The surface covered by the nanobody, on a DUF2283 domain-containing protein from Methanobrevibacter, consisted mainly of β-strands and their adjoining loops, where acidic side chains lay among tyrosines and aliphatic residues. All structures and effects on binding described here were computed rather than measured, and may be mistaken.

Target sequence: MQAFKLNYIYDYEYDLVDLTIKNDFKYLKSIEICKGIILDFDENYCPVAIEMISASKILGIDKKFLVSPDINMSISVNDDLIKLEINFTFVDNKLEQDVSIKQNIANNYGIPSIETLLSTA

Starting nanobody: QLQLVESGGGLVQAGGSMRLSCAASGTSNIYLFGWHRQAPGKQRELVARIARVKPKYDDSVKGRFTISRDNTKNTVYLQMNSLKVEDTAVYYCAAILPSSSGNVGEFDYWGQGTQVTVSS

Backbone model:
Amino acid sequence: MQAFKLNYIYDYEYDLVDLTIKNDFKYLKSIEICKGIILDFDENYCPVAIEMISASKILGIDKKFLVSPDINMSISVNDDLIKLEINFTFVDNKLEQDVSIKQNIANNYGIPSIETLLSTA
Amino acid sequence: QLQLVESGGGLVQAGGSMRLSCAASGTSNIYLFGWHRQAPGKQRELVARIARVKPKYDDSVKGRFTISRDNTKNTVYLQMNSLKVEDTAVYYCAAILPSSSGNVGEFDYWGQGTQVTVSS
């Protein structure tokens, strides 16, 4: 089980979410988990970054809620599957709300088994 | 200490093509690259920028210039086709790193520039 802290950028003009570990890394490759969600791995097969294209549309929330959310993420890889869960927590009218993305894809990429937790906090 | 080094500039005739490269060193963790240019007596202007996958272009170069990014080489490229005399400028590579502020920042890291001269 690995745990990393994330930098978060929301590019409001382009509706792009970027989540990147705070550590430096040597990029290896990217995997498109689903339309608009791209996961990057480093040379040790550690997940290091996620980009969400059209993030407000994928999440079904107003762009204003992406300015400063709290984000928790887990990535689980075994021989068969890559599992991604991303939870966005934000405040709307003083009420805390969540939205989540859960995606599974086949592990046809030769990525070794790993469990990773990532958070902005 | 991110360092950016441009290469590939030079002299080219109008209608020609040229490819600029910018190698980054010091960190691989770069959110956004940009190419800017500054013609004599003019303000520096953004030409193209690219996040991890999504590019955007100034209208004056759209359809003629292509920005691309090779993350395995930590390098950004600008392919310039159908060059015009008006494209003559010093071209600068720039970058934005991820930050804890949550907002896209200004380009804080700049190369020294490479001259592109388009002759008629």

Residues are numbered sequentially along each chain, not by an antibody scheme. In the starting nanobody, the first working design, CDR1 lay against target Asp24 and Phe25, CDR2 formed salt bridges with target Asp11, Glu13 and Asp18, and CDR3 followed the target strand from Asn7 to Asp11.

For the Pro98 to Leu design, predicted affinity fell sharply. The CDR3 proline had rested against target Asn7 and Thr20, whereas the leucine variant could not be placed reliably. The compact ring may have both fitted this site and shaped the loop.

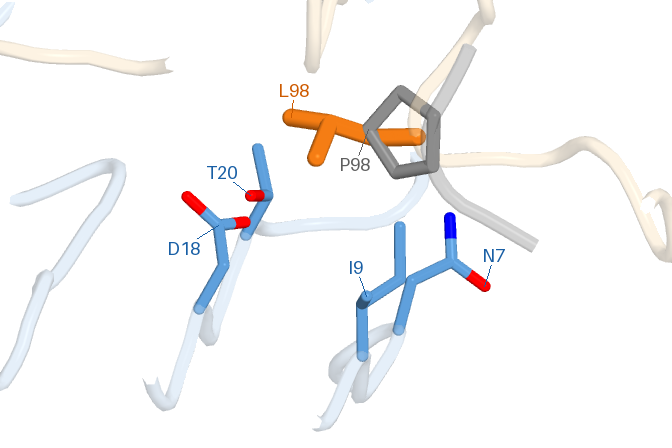
Pro98 to Leu, overlaid on the earlier pose, with the old side chain gray, the new one orange, and target Asn7, Ile9, Asp18 and Thr20 blue. Throughout, dashed lines are the polar contacts of just the one model drawn; the text counts only contacts that most of the models share.

In the Gly102 to Thr design, modelled recognition of the target was intact. Threonine lost glycine's backbone hydrogen bonds with target Tyr8 and Tyr10, and binder Val104 left target Asp11, while binder Lys54 gained contact with target Tyr14. These contacts did not explain the tolerance, and glycine was retained.

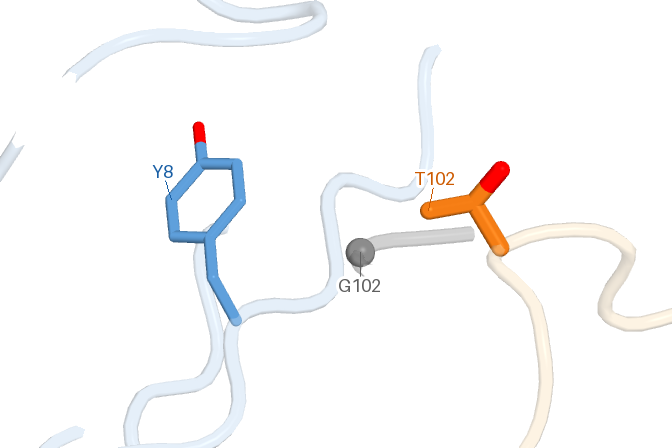
Gly102 to Thr near target Tyr8, with the old binder overlaid on the new pose.

Given Ser28 to Phe, the nanobody was expected to bind less well. The CDR1 serine had hydrogen-bonded to target Asp24 through its backbone and to the backbone of target Phe25 through its hydroxyl. Phenylalanine, bulkier and lacking that hydroxyl, gave no dependable complex.

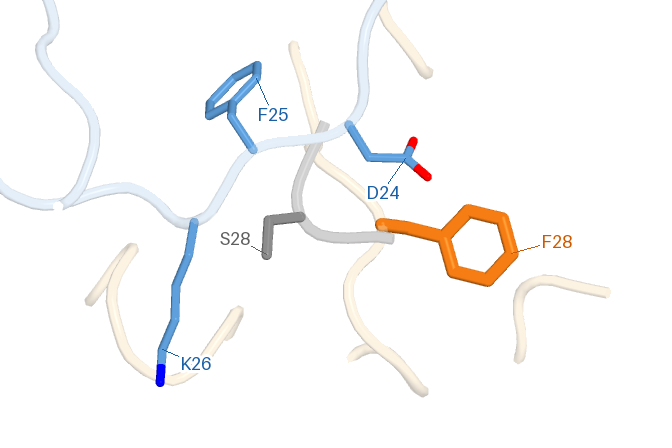
Ser28 to Phe beside target Asp24, Phe25 and Lys26.

Asn103 to Ser yielded a tighter predicted binder. Both residues only grazed target Ile9 and Tyr10, so the contacts left the gain unexplained. This CDR3 mutation entered the working design.

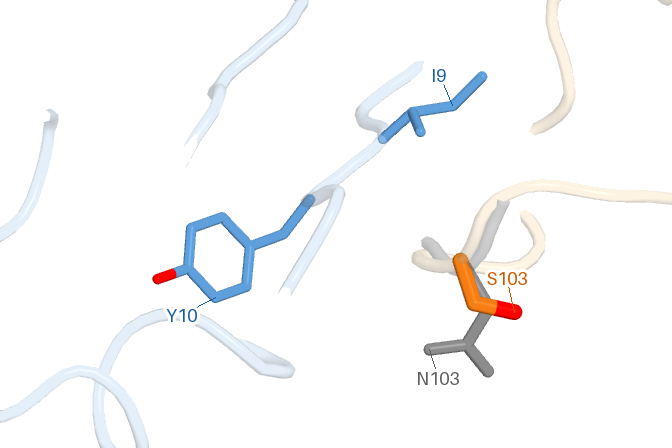
Asn103 to Ser beside target Ile9 and Tyr10.

With Asn29 to Thr and Lys54 to Thr together, computed affinity rose greatly. In CDR1, Thr29 lay against target Asp24 and Phe25, giving up asparagine's hydrogen bonds to target Ile21, Asn23 and Asp24; binder Thr27 and Ser28 also lost theirs to Asp24. In CDR2, Thr54 kept lysine's contact with target Leu16 and added backbone and side-chain hydrogen bonds to target Glu51. That glutamate also gained a backbone hydrogen bond from binder Arg52 and contact with binder Val53. A short, β-branched residue may have let CDR2 settle against the target strand, although neither mutation was tested alone. Both were carried forward.

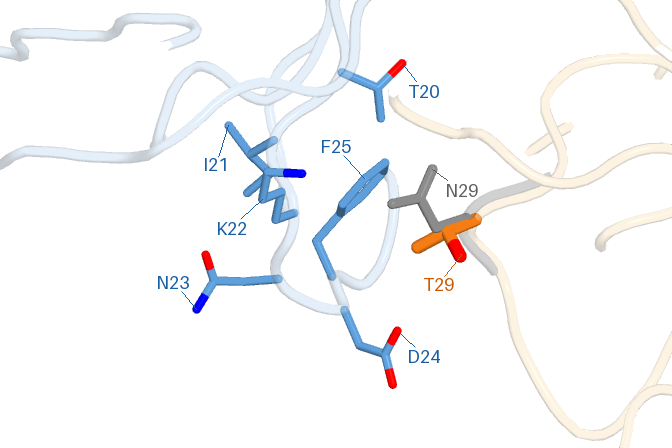
Asn29 to Thr beside the target segment from Thr20 to Phe25.

In the Ser101 to Ala design, predicted recognition was poorer. Neither residue made lasting contact with the target, but binder Ser28 lost its bond to target Phe25, and binder Arg52 and Val53 loosened their hold on target Glu51. Arg52 gained a salt bridge to target Asp40. The serine presumably acted indirectly, perhaps by supporting CDR3, and it was kept.

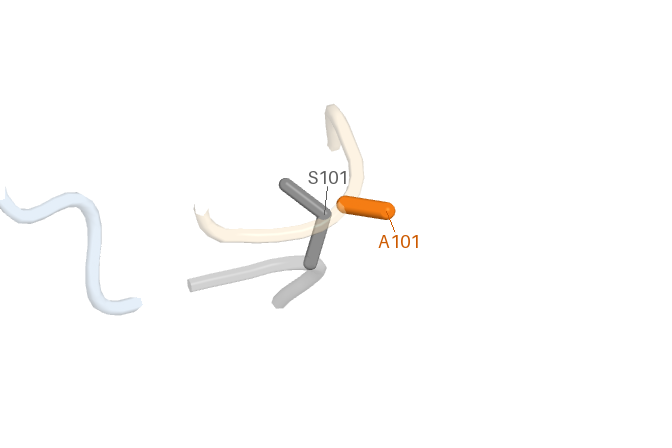
Ser101 to Ala, with no target residue near enough to be drawn.

Given Ser28 to Lys and Val104 to Met, the nanobody was expected to bind far more weakly. Lys28 lost serine's bond to target Phe25 and only brushed target Asp24, while Met104 touched target Asp11 as valine had. Binder Arg52 and Thr54 lost their backbone bonds to target Glu51, Val53 lost its contact there, and Arg52 paired with target Asp40. Either mutation could have caused this CDR2 rearrangement.

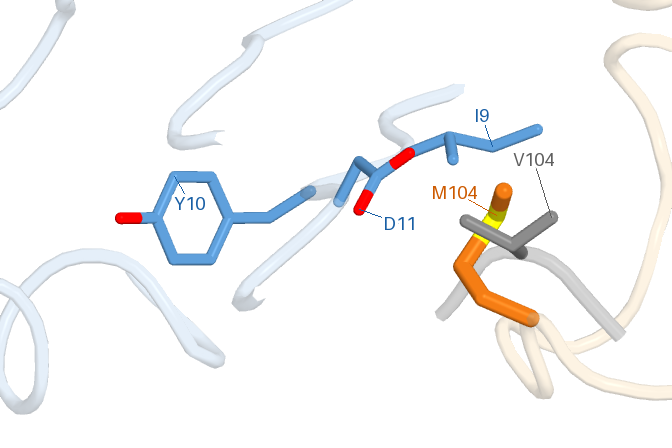
Val104 to Met beside target Ile9, Tyr10 and Asp11.

Ser100 to Pro produced a much looser binder in the prediction. Serine had hydrogen-bonded to target Asn7 and Lys22, whereas proline made no persistent contact, and CDR2 again traded interactions with target Glu51 for the bridge to Asp40. Besides removing a hydroxyl, proline may have forced an unsuitable bend in CDR3.

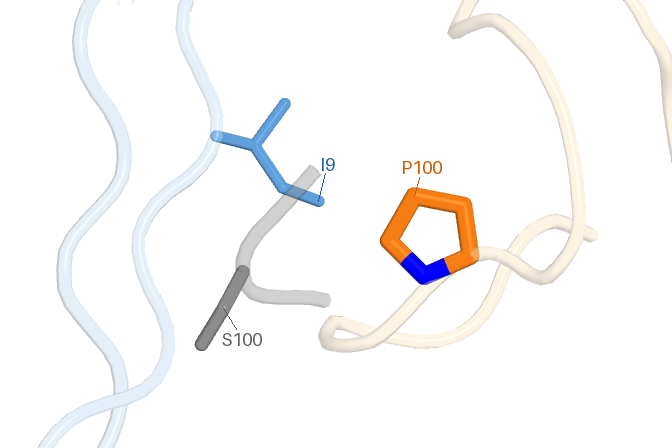
Ser100 to Pro near target Ile9, with the old binder overlaid on the new pose.

For the design combining Pro98 to Leu and Val104 to Met, computed affinity dropped steeply. The original residues had touched target Asn7, Thr20 and Asp11, and the variant had no credible binding mode. The earlier result with leucine suggested that it could have sufficed for the loss.

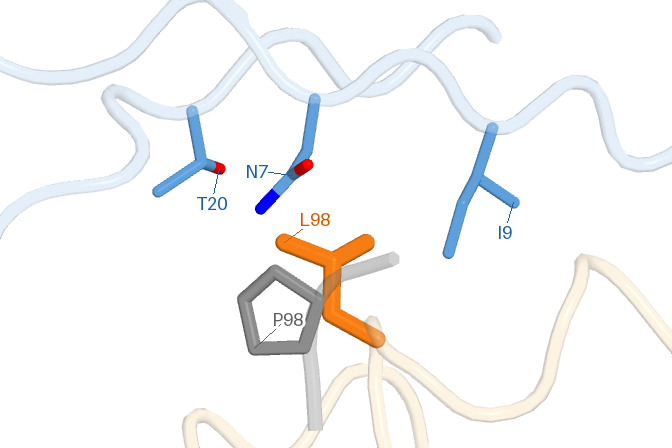
Pro98 to Leu beside target Asn7, Ile9 and Thr20.

With Pro98 to Leu alone, modelled recognition was far poorer than in the working design. Proline's fit against target Asn7 and Thr20 again gave way to an uncertain placement, so the mutations adopted since had not made it dispensable.

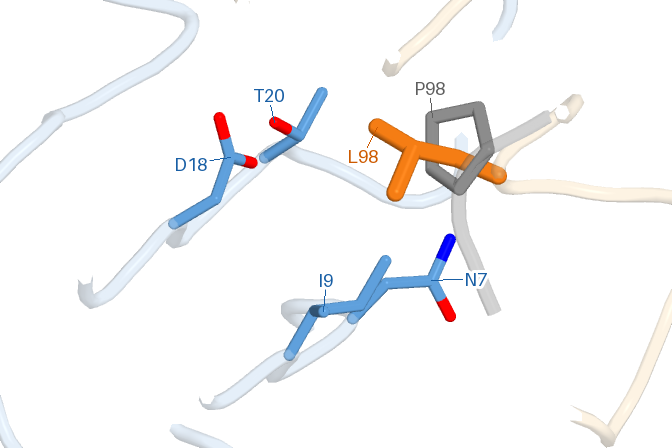
Pro98 to Leu among target Asn7, Ile9, Asp18 and Thr20.

Given Lys56 to Val and Gly105 to Asn, the nanobody was expected to bind about as before. Valine preserved lysine's contact with target Tyr14, suggesting that a nonpolar surface sufficed, and neither residue at position 105 engaged the target steadily. Binder Val53 lost contact with target Glu51, and binder Ser100 its bonds to target Asn7 and Lys22, at no evident net cost. Neither mutation was adopted.

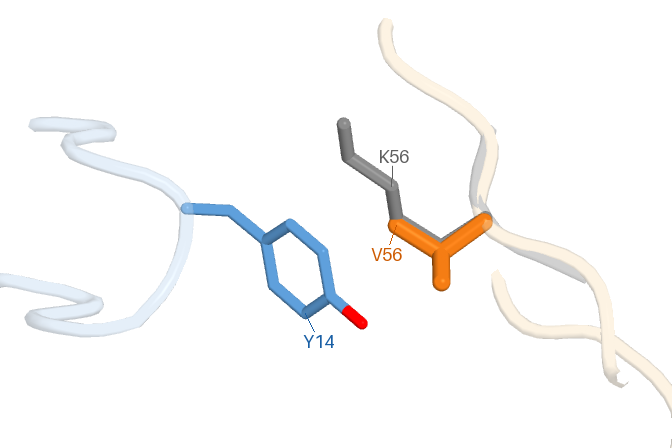
Lys56 to Val beside target Tyr14.

Pro98 to Leu with Ser101 to Ala yielded a far looser predicted binder. Of the original pair, only proline had steadily touched the target, at Asn7 and Thr20, and the variant could not be positioned with confidence. Each mutation had also been unfavorable separately.

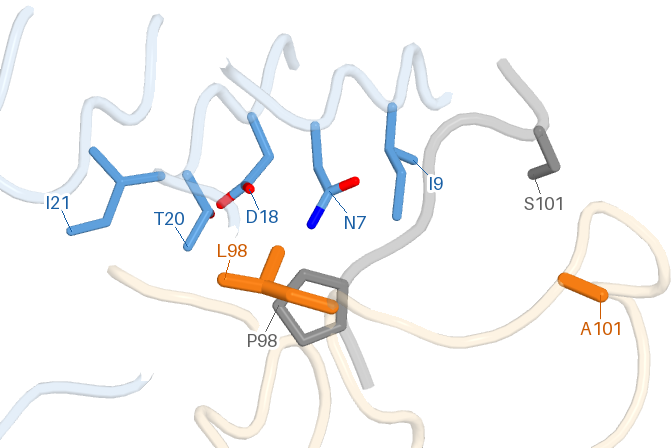
Pro98 to Leu and Ser101 to Ala, overlaid on the earlier pose, with target Asn7, Ile9, Asp18, Thr20 and Ile21.

For Gly102 to Thr with Val104 to Met, predicted affinity fell far below that of the working design. Glycine's bonds to target Tyr8 and Tyr10 and valine's contact with target Asp11 disappeared, as did the backbone bonds from binder Arg52 and Thr54 to target Glu51. Threonine had been tolerated in the starting nanobody, which cast suspicion on methionine without isolating it.

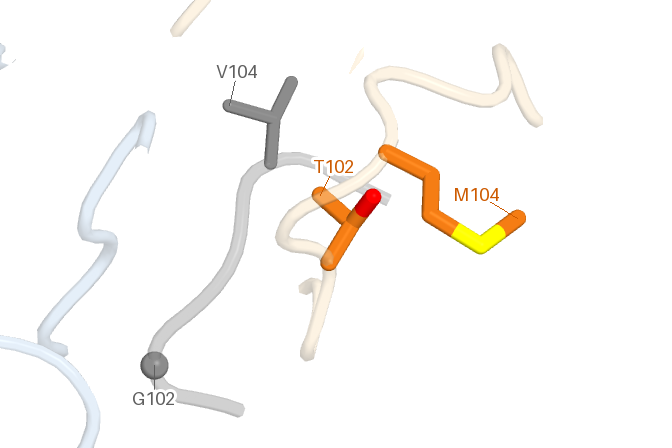
Gly102 to Thr and Val104 to Met, with the old binder overlaid on the new pose and no target residue close enough to draw.

In the design carrying Ser28 to Lys and Ala51 to Leu, computed recognition was much poorer. The serine had bonded to target Phe25 and the alanine had just reached target Glu51; no reliable complex emerged without them. A missing hydroxyl, crowding in CDR2, or both may have been responsible.

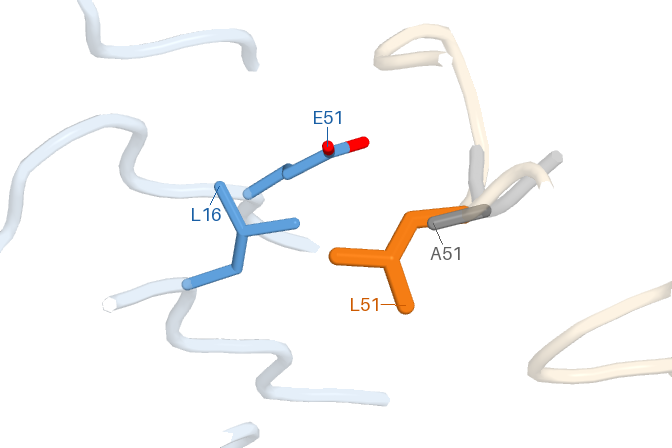
Ala51 to Leu beside target Leu16 and Glu51.

Given Ala51 to Leu and Val104 to Met, the nanobody was expected to bind much less well. Small side chains beside target Glu51 and Asp11 became larger ones, and the binding mode was left unresolved. Added bulk was a plausible cause, though the two effects could not be separated.

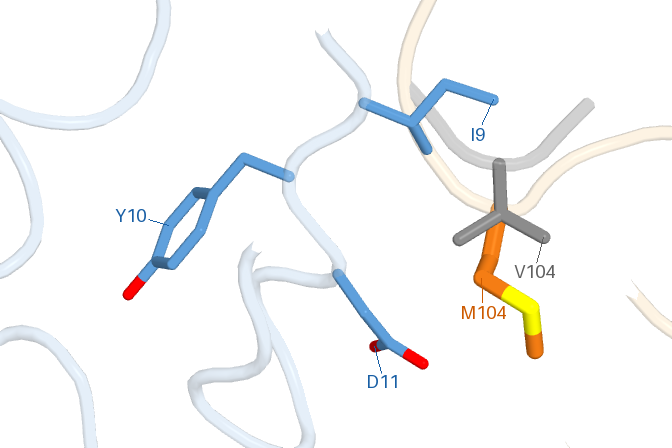
Val104 to Met near target Ile9, Tyr10 and Asp11.

Val104 to Met, applied alone, gave a far weaker binder in the model. Methionine kept valine's contact with target Asp11, yet CDR2 again lost interactions with target Glu51 while binder Arg52 paired with target Asp40. The longer side chain may have shifted the nanobody enough to disturb another loop.

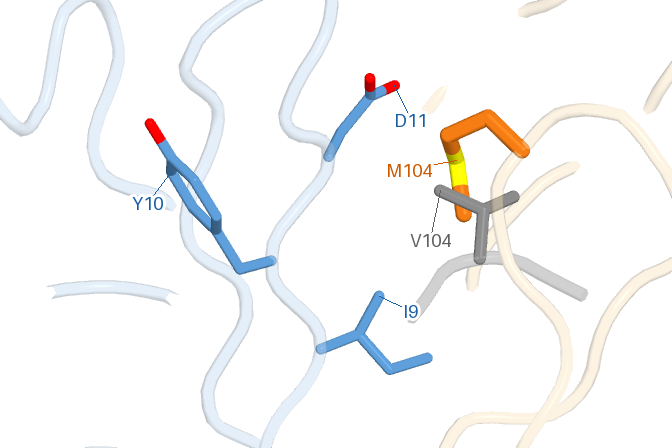
Val104 to Met alongside target Ile9, Tyr10 and Asp11.

The best design overall carried Asn29 to Thr, Lys54 to Thr and Asn103 to Ser. Its interface was modelled with confidence, and its predicted binding far exceeded that of the starting nanobody.

Final sequence: QLQLVESGGGLVQAGGSMRLSCAASGTSTIYLFGWHRQAPGKQRELVARIARVTPKYDDSVKGRFTISRDNTKNTVYLQMNSLKVEDTAVYYCAAILPSSSGSVGEFDYWGQGTQVTVSS

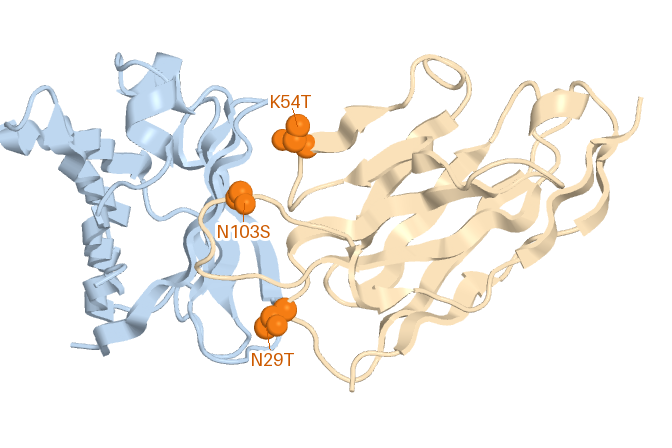
The final complex, with the target pale blue, the binder pale orange and the mutated side chains as orange spheres.

Taken together, the predictions favored a binder that met the target's strands closely, with compact side chains and backbone hydrogen bonds. In CDR2, Arg52, Val53 and Thr54 gathered around target Glu51, while binder Arg49 and Arg52 paired with target Asp11 and Asp18, respectively. In CDR1, they favored Ser28 bonded to the backbone of target Phe25, with Thr29 beside it, although the two threonines were supported only as a pair. In CDR3, they favored a rigid Pro98, serines at 100, 101 and 103, and a short, branched Val104. Binder positions 56, 102 and 105 tolerated the substitutions tried in at least one setting.

The predictions disfavored leucine at 98, proline at 100, alanine at 101, methionine at 104 and phenylalanine at 28; lysine at 28 and leucine at 51 were suspect only from combinations. A salt bridge from binder Arg52 to target Asp40 never compensated for the changes that accompanied it, which always included lost backbone bonding to target Glu51.